# Design review: a nanobody against ribosomal protein bS6

The nanobody covers a β-sheet face of small ribosomal subunit protein bS6 from Deferribacterales, together with a neighboring helix and loop. The surface mixes hydrophobic and charged side chains. All structures and effects on binding described here come from computation, not experiment.

Target sequence: MRVYETLFIVKPDLSQEDANKVFEQFKELIVKHNGKILHEEVWGKKTLAYKIQKFSEGYYFLINFEAEADFPKELERRFRLNESVIRFIVIKIDGKKFKLRNQPKKEETTPEEPKETVEEAKNEE

Starting nanobody: EVQLVESGGGLVQPGGSLRLSCAASRFSVSKALMYWVRQAPGKGLEWVSEISSVGGYTKYPDSVKGRFTISRDNAKNTLYLQMNSLRPEDTAVYYCAADILIRGESGSTVAFDYRGQGTLVTVSS

Structure prediction before any mutation:
């Protein structure tokens, strides 16, 4: 089992509820392949630096998980097949350097990003 | 700091070929979503290819599919774009780009988008 991180972006023309369903589908996929969810973040709808497939924004989701070494390639394959996912990154994390952000985060999530930006607004729940 | 340096642009006849290179510094191309975008005179940025971090899955818009091939050499930390059957409408500045995840000391993750300075491709008789 190795530790991984994925960030993926769901197209913006879905409702927040439907985007969250896509997020849940991928969490279930990880678990079905004997993975373990370690941490998850919902960053909300954010502006993309460049248009991707005509979209200028999207819903950002982050997952830290454990999985077998052959699973990250399958995860990418499944991301590529899902028409709602417009971008994705999967990387291996050094397990000795992995620290859960906000382990004690009881109420709010999210990186110390300054981005209070504009809009991660609906990070919501 | 992260740096992307494109090269290989130039003047080429219609029907010709060019191979663009992008040398990356301070991050591994195998840990990023790597892609090429282009900007034709008087137009906005157009995405023209991408390659995933783990499985190397590629994607192209219809305008270049079958003519352009993205690839990477992880040992040289270099991204390539092979462009065949070039047409006058492929004339543009081509940019190498990367989406990168960086974990901070607190364990939080920030996504960064980087783009090089570009290399000019002119397709003309």
């Amino acid at each position: 089992m190795r530790v991984y991180e994925t960030l993926f972006i769901v197209k913006p023309d879905l409702s927040q509820e439907d985007a969250n369903k896509v997020f849940e589908q991928f969490k279930e996929l990880i678990v079905k392949h004997n993975g373990k969810i370690l941490h998850e973040e919902v960053w909300g709808k954010k502006t993309l630096a460049y248009k991707i497939q005509k979209f200028s924004e999207g819903y950002y989701f982050l997952i830290n998980f454990e999985a077998e070494a052959d699973f990250p390639k399958e995860l990418e394959r499944r991301f590529r097949l899902n028409e709602s996912v417009i971008r994705f990154i999967v990387i291996k994390i050094d397990g000795k350097k992995f620290k859960l952000r906000n382990q004690p985060k009881k109420e709010e999530t999210t990186p110390e990003e300054p981005k209070e930006t504009v809009e991660e607004a609906k990070n919501e729940e | 700091e992260v740096q992307l340096v494109e090269s290989g642009g130039g003047l080429v006849q219609p029907g010709g070929s060019l191979r663009l290179s992008c040398a990356a510094s301070r991050f591994s191309v195998s840990k990023a979503l790597m892609y090429w975008v282009r900007q034709a005179p008087g137009k906005g940025l157009e995405w023209v290819s991408e390659i995933s971090s783990v499985g190397g899955y590629t994607k192209y818009p219809d305008s270049v599919k079958g003519r352009f091939t993205i690839s990477r050499d992880n040992a040289k930390n270099t991204l390539y774009l092979q462009m065949n059957s070039l047409r006058p409408e492929d004339t543009a500045v081509y940019y190498c780009a990367a989406d990168i995840l960086i974990r901070g000391e607190s364990g939080s993750t920030v996504a960064f988008d980087y783009r090089g300075q570009g290399t000019l491709v002119t397709v003309s008789s």

Residues are numbered sequentially along each chain, not by an antibody scheme. Substitutions are always in the binder, and each mutant is built on and compared with the best design so far.

## CDR2 and the sheet face

S52L/S53R gives a large predicted loss. In the starting design, these CDR2 serines hydrogen-bond to target E76 on the helix, while also touching target F88 and the backbone of V90. The mutant has no reliable pose. Bulky replacements probably fit this polar junction poorly, though their separate effects are unknown.

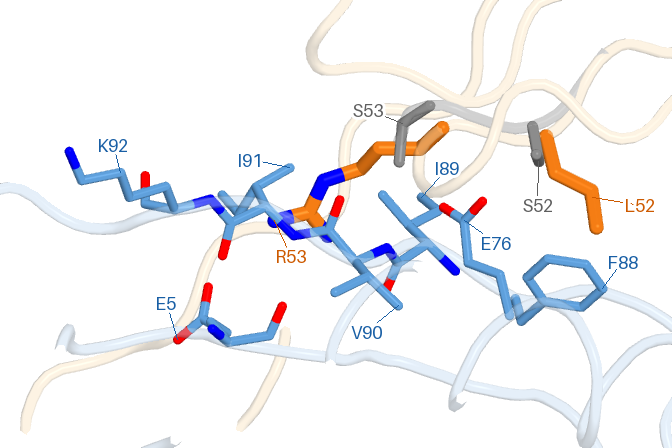
S52L/S53R is laid onto the earlier pose, with old side chains gray, new ones orange, and target E5, E76, F88, I89, V90, I91 and K92 blue. Throughout, dashed lines are the polar contacts of just the one model drawn; the text follows the consensus of the predictions, so the two can differ.

T58I is predicted to diminish binding. The backbone of this CDR2 threonine hydrogen-bonds to target R80, whereas isoleucine makes no lasting contact. The binder shifts, and neighboring residues lose contacts with target K73, E76 and F88, suggesting that threonine helps position the loop.

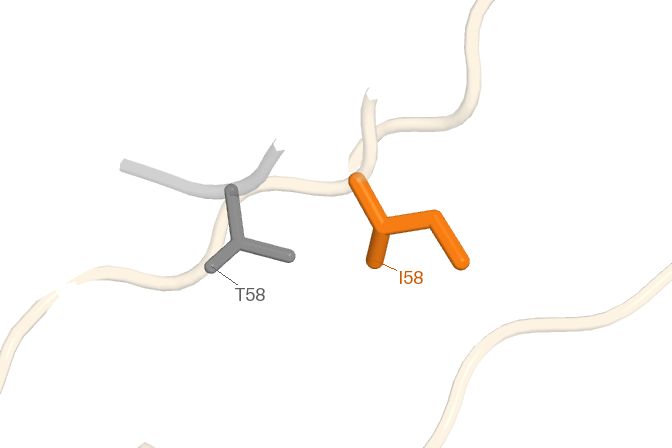
T58I is shown with no target residue near enough to draw.

Y35V/L101K scores below the starting design. Binder Y35 in CDR1 rests against target Y50 and R87, and binder L101 in CDR3 covers target E5, L7, I89 and I91. The mutant cannot be placed with confidence. Losing the ring, bringing charge onto a largely hydrophobic patch, or both could be responsible.

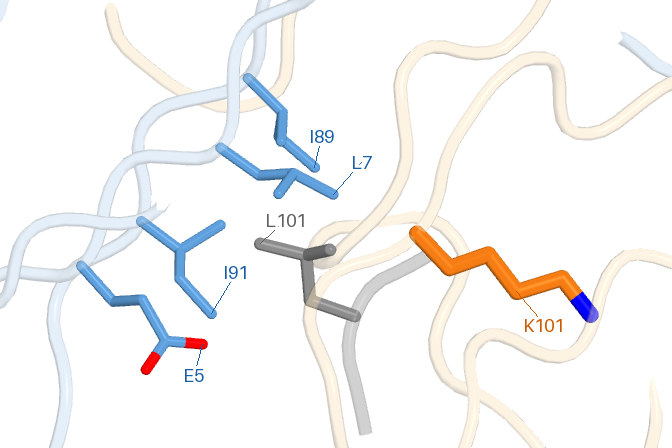
L101K is shown with target E5, L7, I89 and I91.

S52I/D113N is strongly disfavored by the calculation. Isoleucine lacks the hydroxyl that binder S52 offers target E76, while asparagine neutralizes a CDR3 residue lying against target A49. No dependable pose emerges. The result fits a need for a small polar side chain at binder position 52, without isolating it.

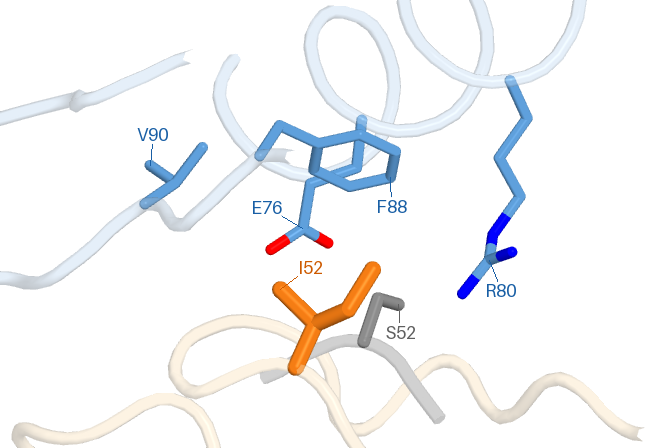
S52I is shown with target E76, R80, F88 and V90.

With Y35Q, predicted binding is reduced. Tyrosine's packing against target Y50 and R87 gives way to a hydrogen bond with target Y50, and the pose moves. That bond apparently does not compensate for a broad aromatic surface.

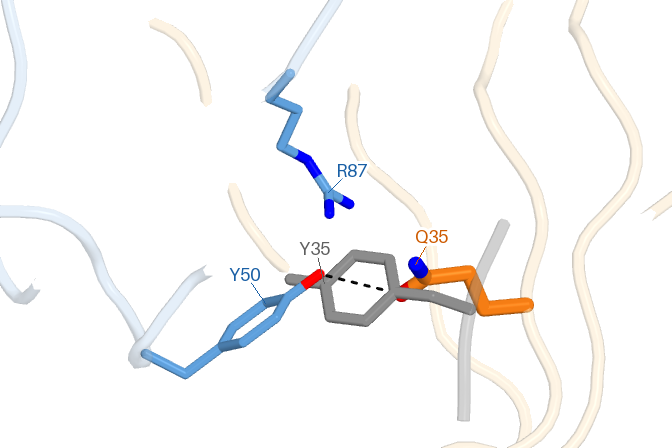
Y35Q appears beside target Y50 and R87.

## CDR1 at the strand's end, and the helix

K31R/Y57L brings a predicted gain and is carried forward. In CDR1, lysine only grazes target I89 and I91, whereas arginine lies against target I91 and hydrogen-bonds to the backbone of target K92. In CDR2, leucine keeps tyrosine's contacts with target E76 and R80 but gives up those with K73 and R77. Arginine's flat, hydrogen-donating guanidinium group plausibly suits the strand's end, although either substitution could account for the gain.

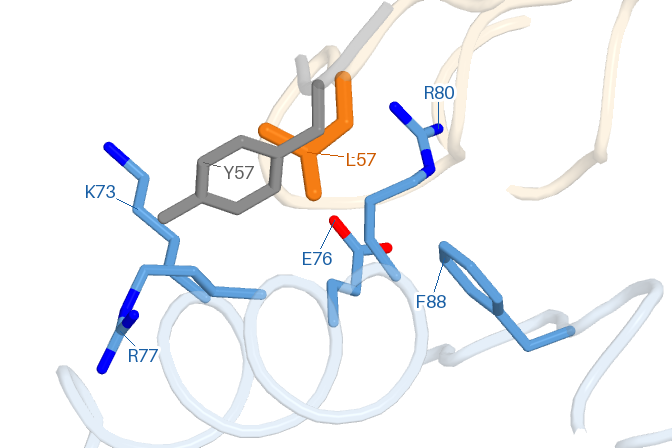
Y57L is shown with target K73, E76, R77, R80 and F88.

R31Y/L101D scores far below the best design so far. It removes the arginine that reaches target I91 and K92, and replaces the sheet-covering leucine with a carboxylate. The new pose is uncertain, but aspartate should be a poor match for hydrophobic target L7, I89 and I91 and for acidic target E5.

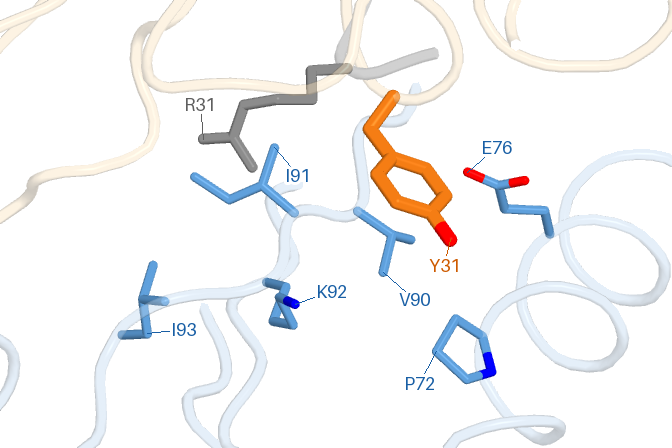
R31Y is shown with target P72, E76, V90, I91, K92 and I93.

For R31G/E105M, the predicted loss is large. Glycine loses the hydrogen bond to target K92 and scarcely reaches target I91, while CDR3 position 105 has no persistent contact as either residue. The pose shifts, trading some packing against target Y50 and E5 for contacts with target I52. Loss of the arginine anchor is a likely cause, though methionine may contribute.

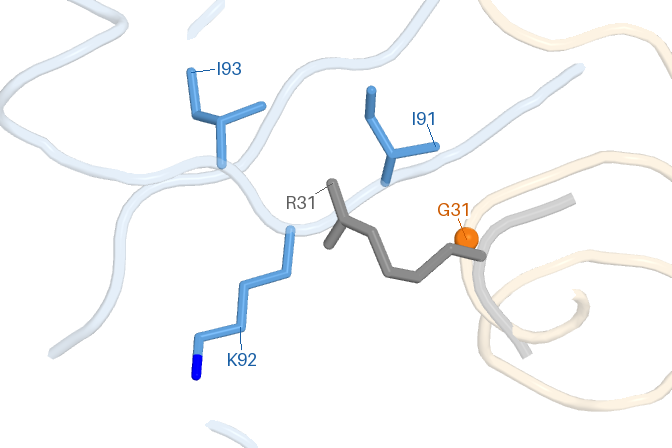
R31G appears with target I91, K92 and I93.

## CDR3 along the sheet

F112E is predicted to boost binding and is retained. Neither phenylalanine nor glutamate makes a stable target contact at this CDR3 position, so the contacts do not explain the gain.

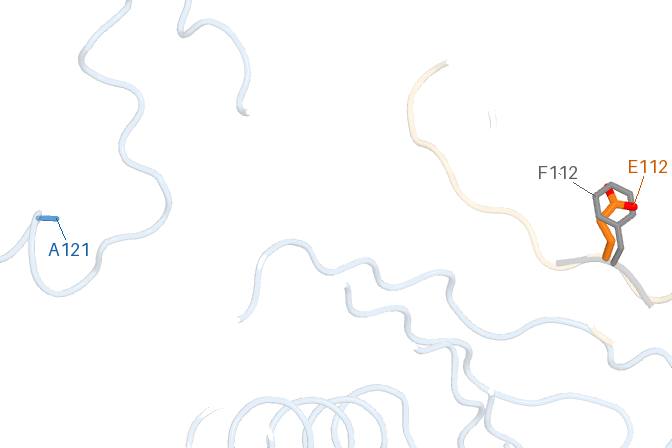
F112E is shown with target A121.

D99M/A111P is favored by the calculation and becomes the best design so far. Methionine exchanges aspartate's salt bridge to target R87 for packing against target R87 and I89. Proline settles against target L7 and W43, which alanine only brushes. Together they suggest that this face rewards nonpolar coverage, perhaps because binder E50 still pairs with target R87. Neither substitution is tested alone.

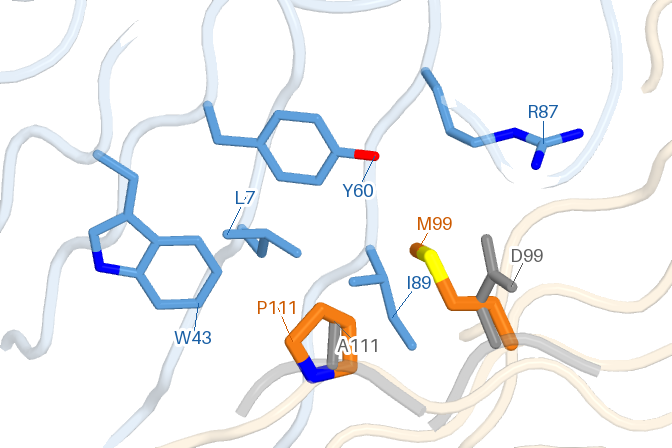
D99M/A111P is shown with target L7, W43, Y60, R87 and I89.

## The interface rim

With S53H/G107R, predicted binding is sharply reduced. Histidine keeps the hydrogen bonds involving backbone atoms and adds packing against target V90 and I91, but loses serine's side-chain bond to target E76. In CDR3, arginine preserves glycine's backbone bond to target R101. Elsewhere, binder W47 meets target Y50, and binder R103 forms a salt bridge with target E5. The missing hydroxyl may outweigh these additions, though arginine could also be costly beside a basic target residue.

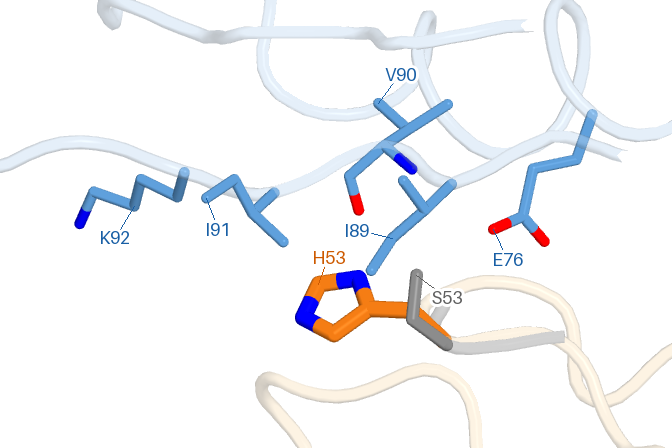
S53H is shown with target E76, I89, V90, I91 and K92.

S108G leaves predicted binding essentially unchanged and is not kept. This CDR3 serine only skims target R101, and glycine has no consistent contact, suggesting that the side chain matters little. Binder W47 replaces binder L45 against target Y50, and binder R103 pairs with target E5, with no net benefit.

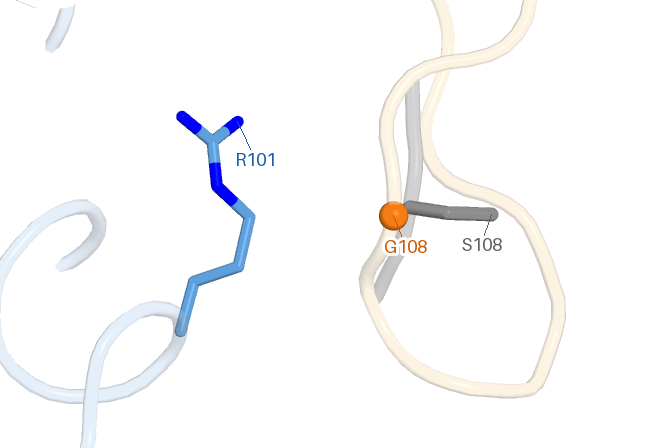
S108G appears with target R101.

A32V/D113E produces a large predicted loss. In CDR1, alanine's faint contact with target I89 disappears. In CDR3, aspartate's packing against target A49 gives way to a glancing contact with target Y50. The binder shifts and gains contacts with target Y50 and I86, but binder R31 loses its bond to target K92 and binder M99 leaves target R87. Either larger side chain may disturb the fit.

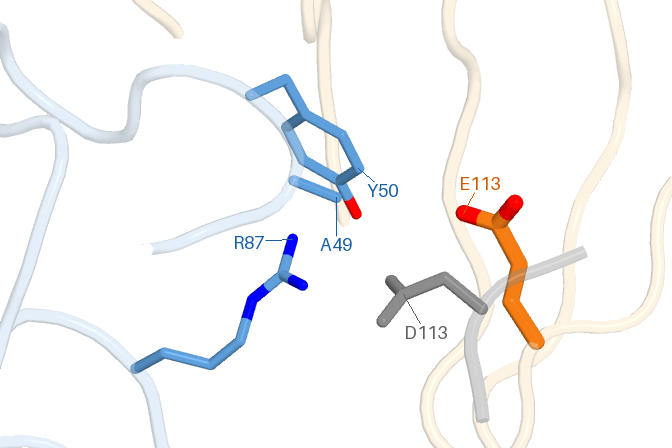
D113E is shown with target A49, Y50 and R87.

Y35R is disfavored by the calculation. Aromatic packing against target Y50 is replaced by a positive charge near target R87, whose salt bridge with binder E50 is lost. Repulsion is a likely contributor, and the valine, glutamine and arginine mutants are all consistent with a preference for the ring here.

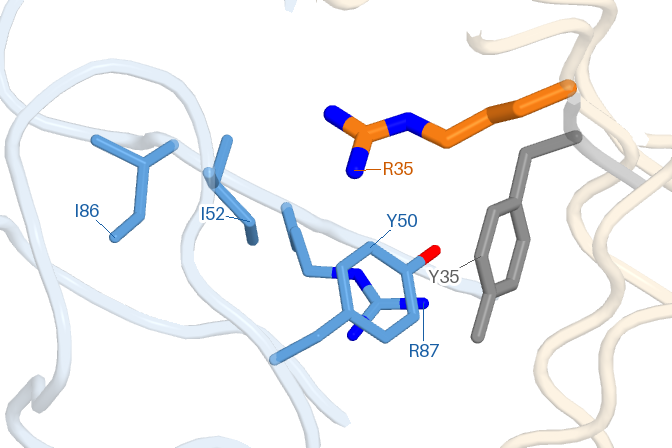
Y35R is shown with target Y50, I52, I86 and R87.

R103N/D113S scores below the best design so far. Binder R103 in CDR3 hydrogen-bonds to the backbone of target K97 and lies along target R101 despite their like charges. Asparagine offers only a hydrogen bond to target R101, and serine at binder position 113 hardly reaches target A49. The shorter side chains may sacrifice more in packing than is recovered by easing repulsion.

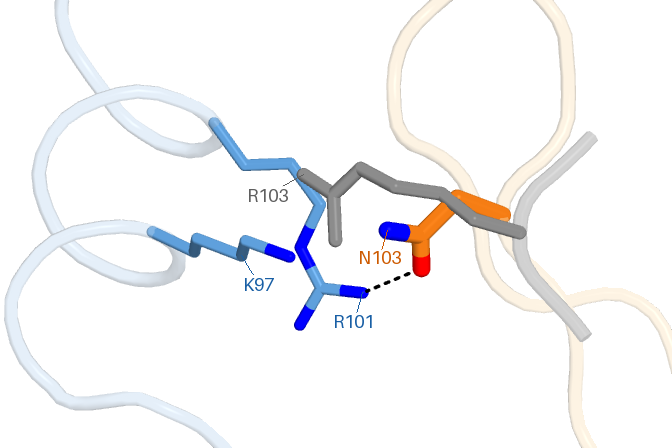
R103N appears with target K97 and R101.

## The whole interface

The best design overall carries K31R/Y57L/D99M/A111P/F112E. Its predicted binding is greatly improved over the start, and its interface is modelled with confidence.

Final sequence: EVQLVESGGGLVQPGGSLRLSCAASRFSVSRALMYWVRQAPGKGLEWVSEISSVGGLTKYPDSVKGRFTISRDNAKNTLYLQMNSLRPEDTAVYYCAAMILIRGESGSTVPEDYRGQGTLVTVSS

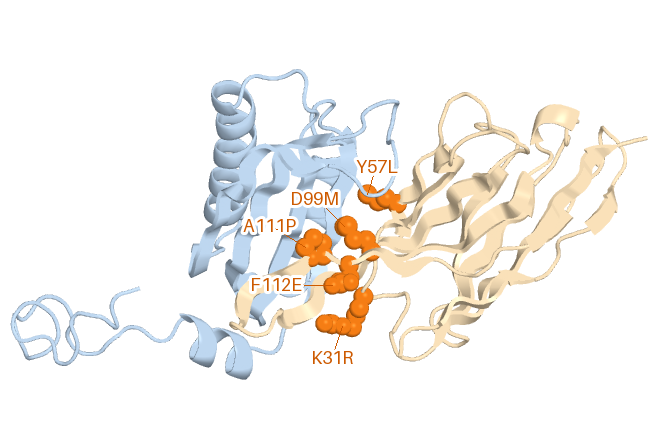
The final complex shows the target in pale blue and the binder in pale orange, with side chains that differ from the start as orange spheres.

The predictions favor nonpolar coverage of the sheet, with binder L33, M99, L101 and P111 over target L7, W43, R87, I89 and I91. Around that core, they favor small hydroxyl-bearing residues at binder positions 52 and 53 facing target E76, threonine at binder position 58, and aromatic binder Y35 against target Y50. The preferred design also keeps acidic binder E50 paired with target R87, and long hydrogen-bond donors at binder positions 31 and 103 reaching the target backbone. Glutamate is favored at binder position 112 for reasons that remain unclear.

In the binder, the calculation argues against bulk at 52 and 53, charge at 101, a positive charge at 35, and replacing R31 or D113. Except for position 35, these cautions rest on paired substitutions, so each is provisional.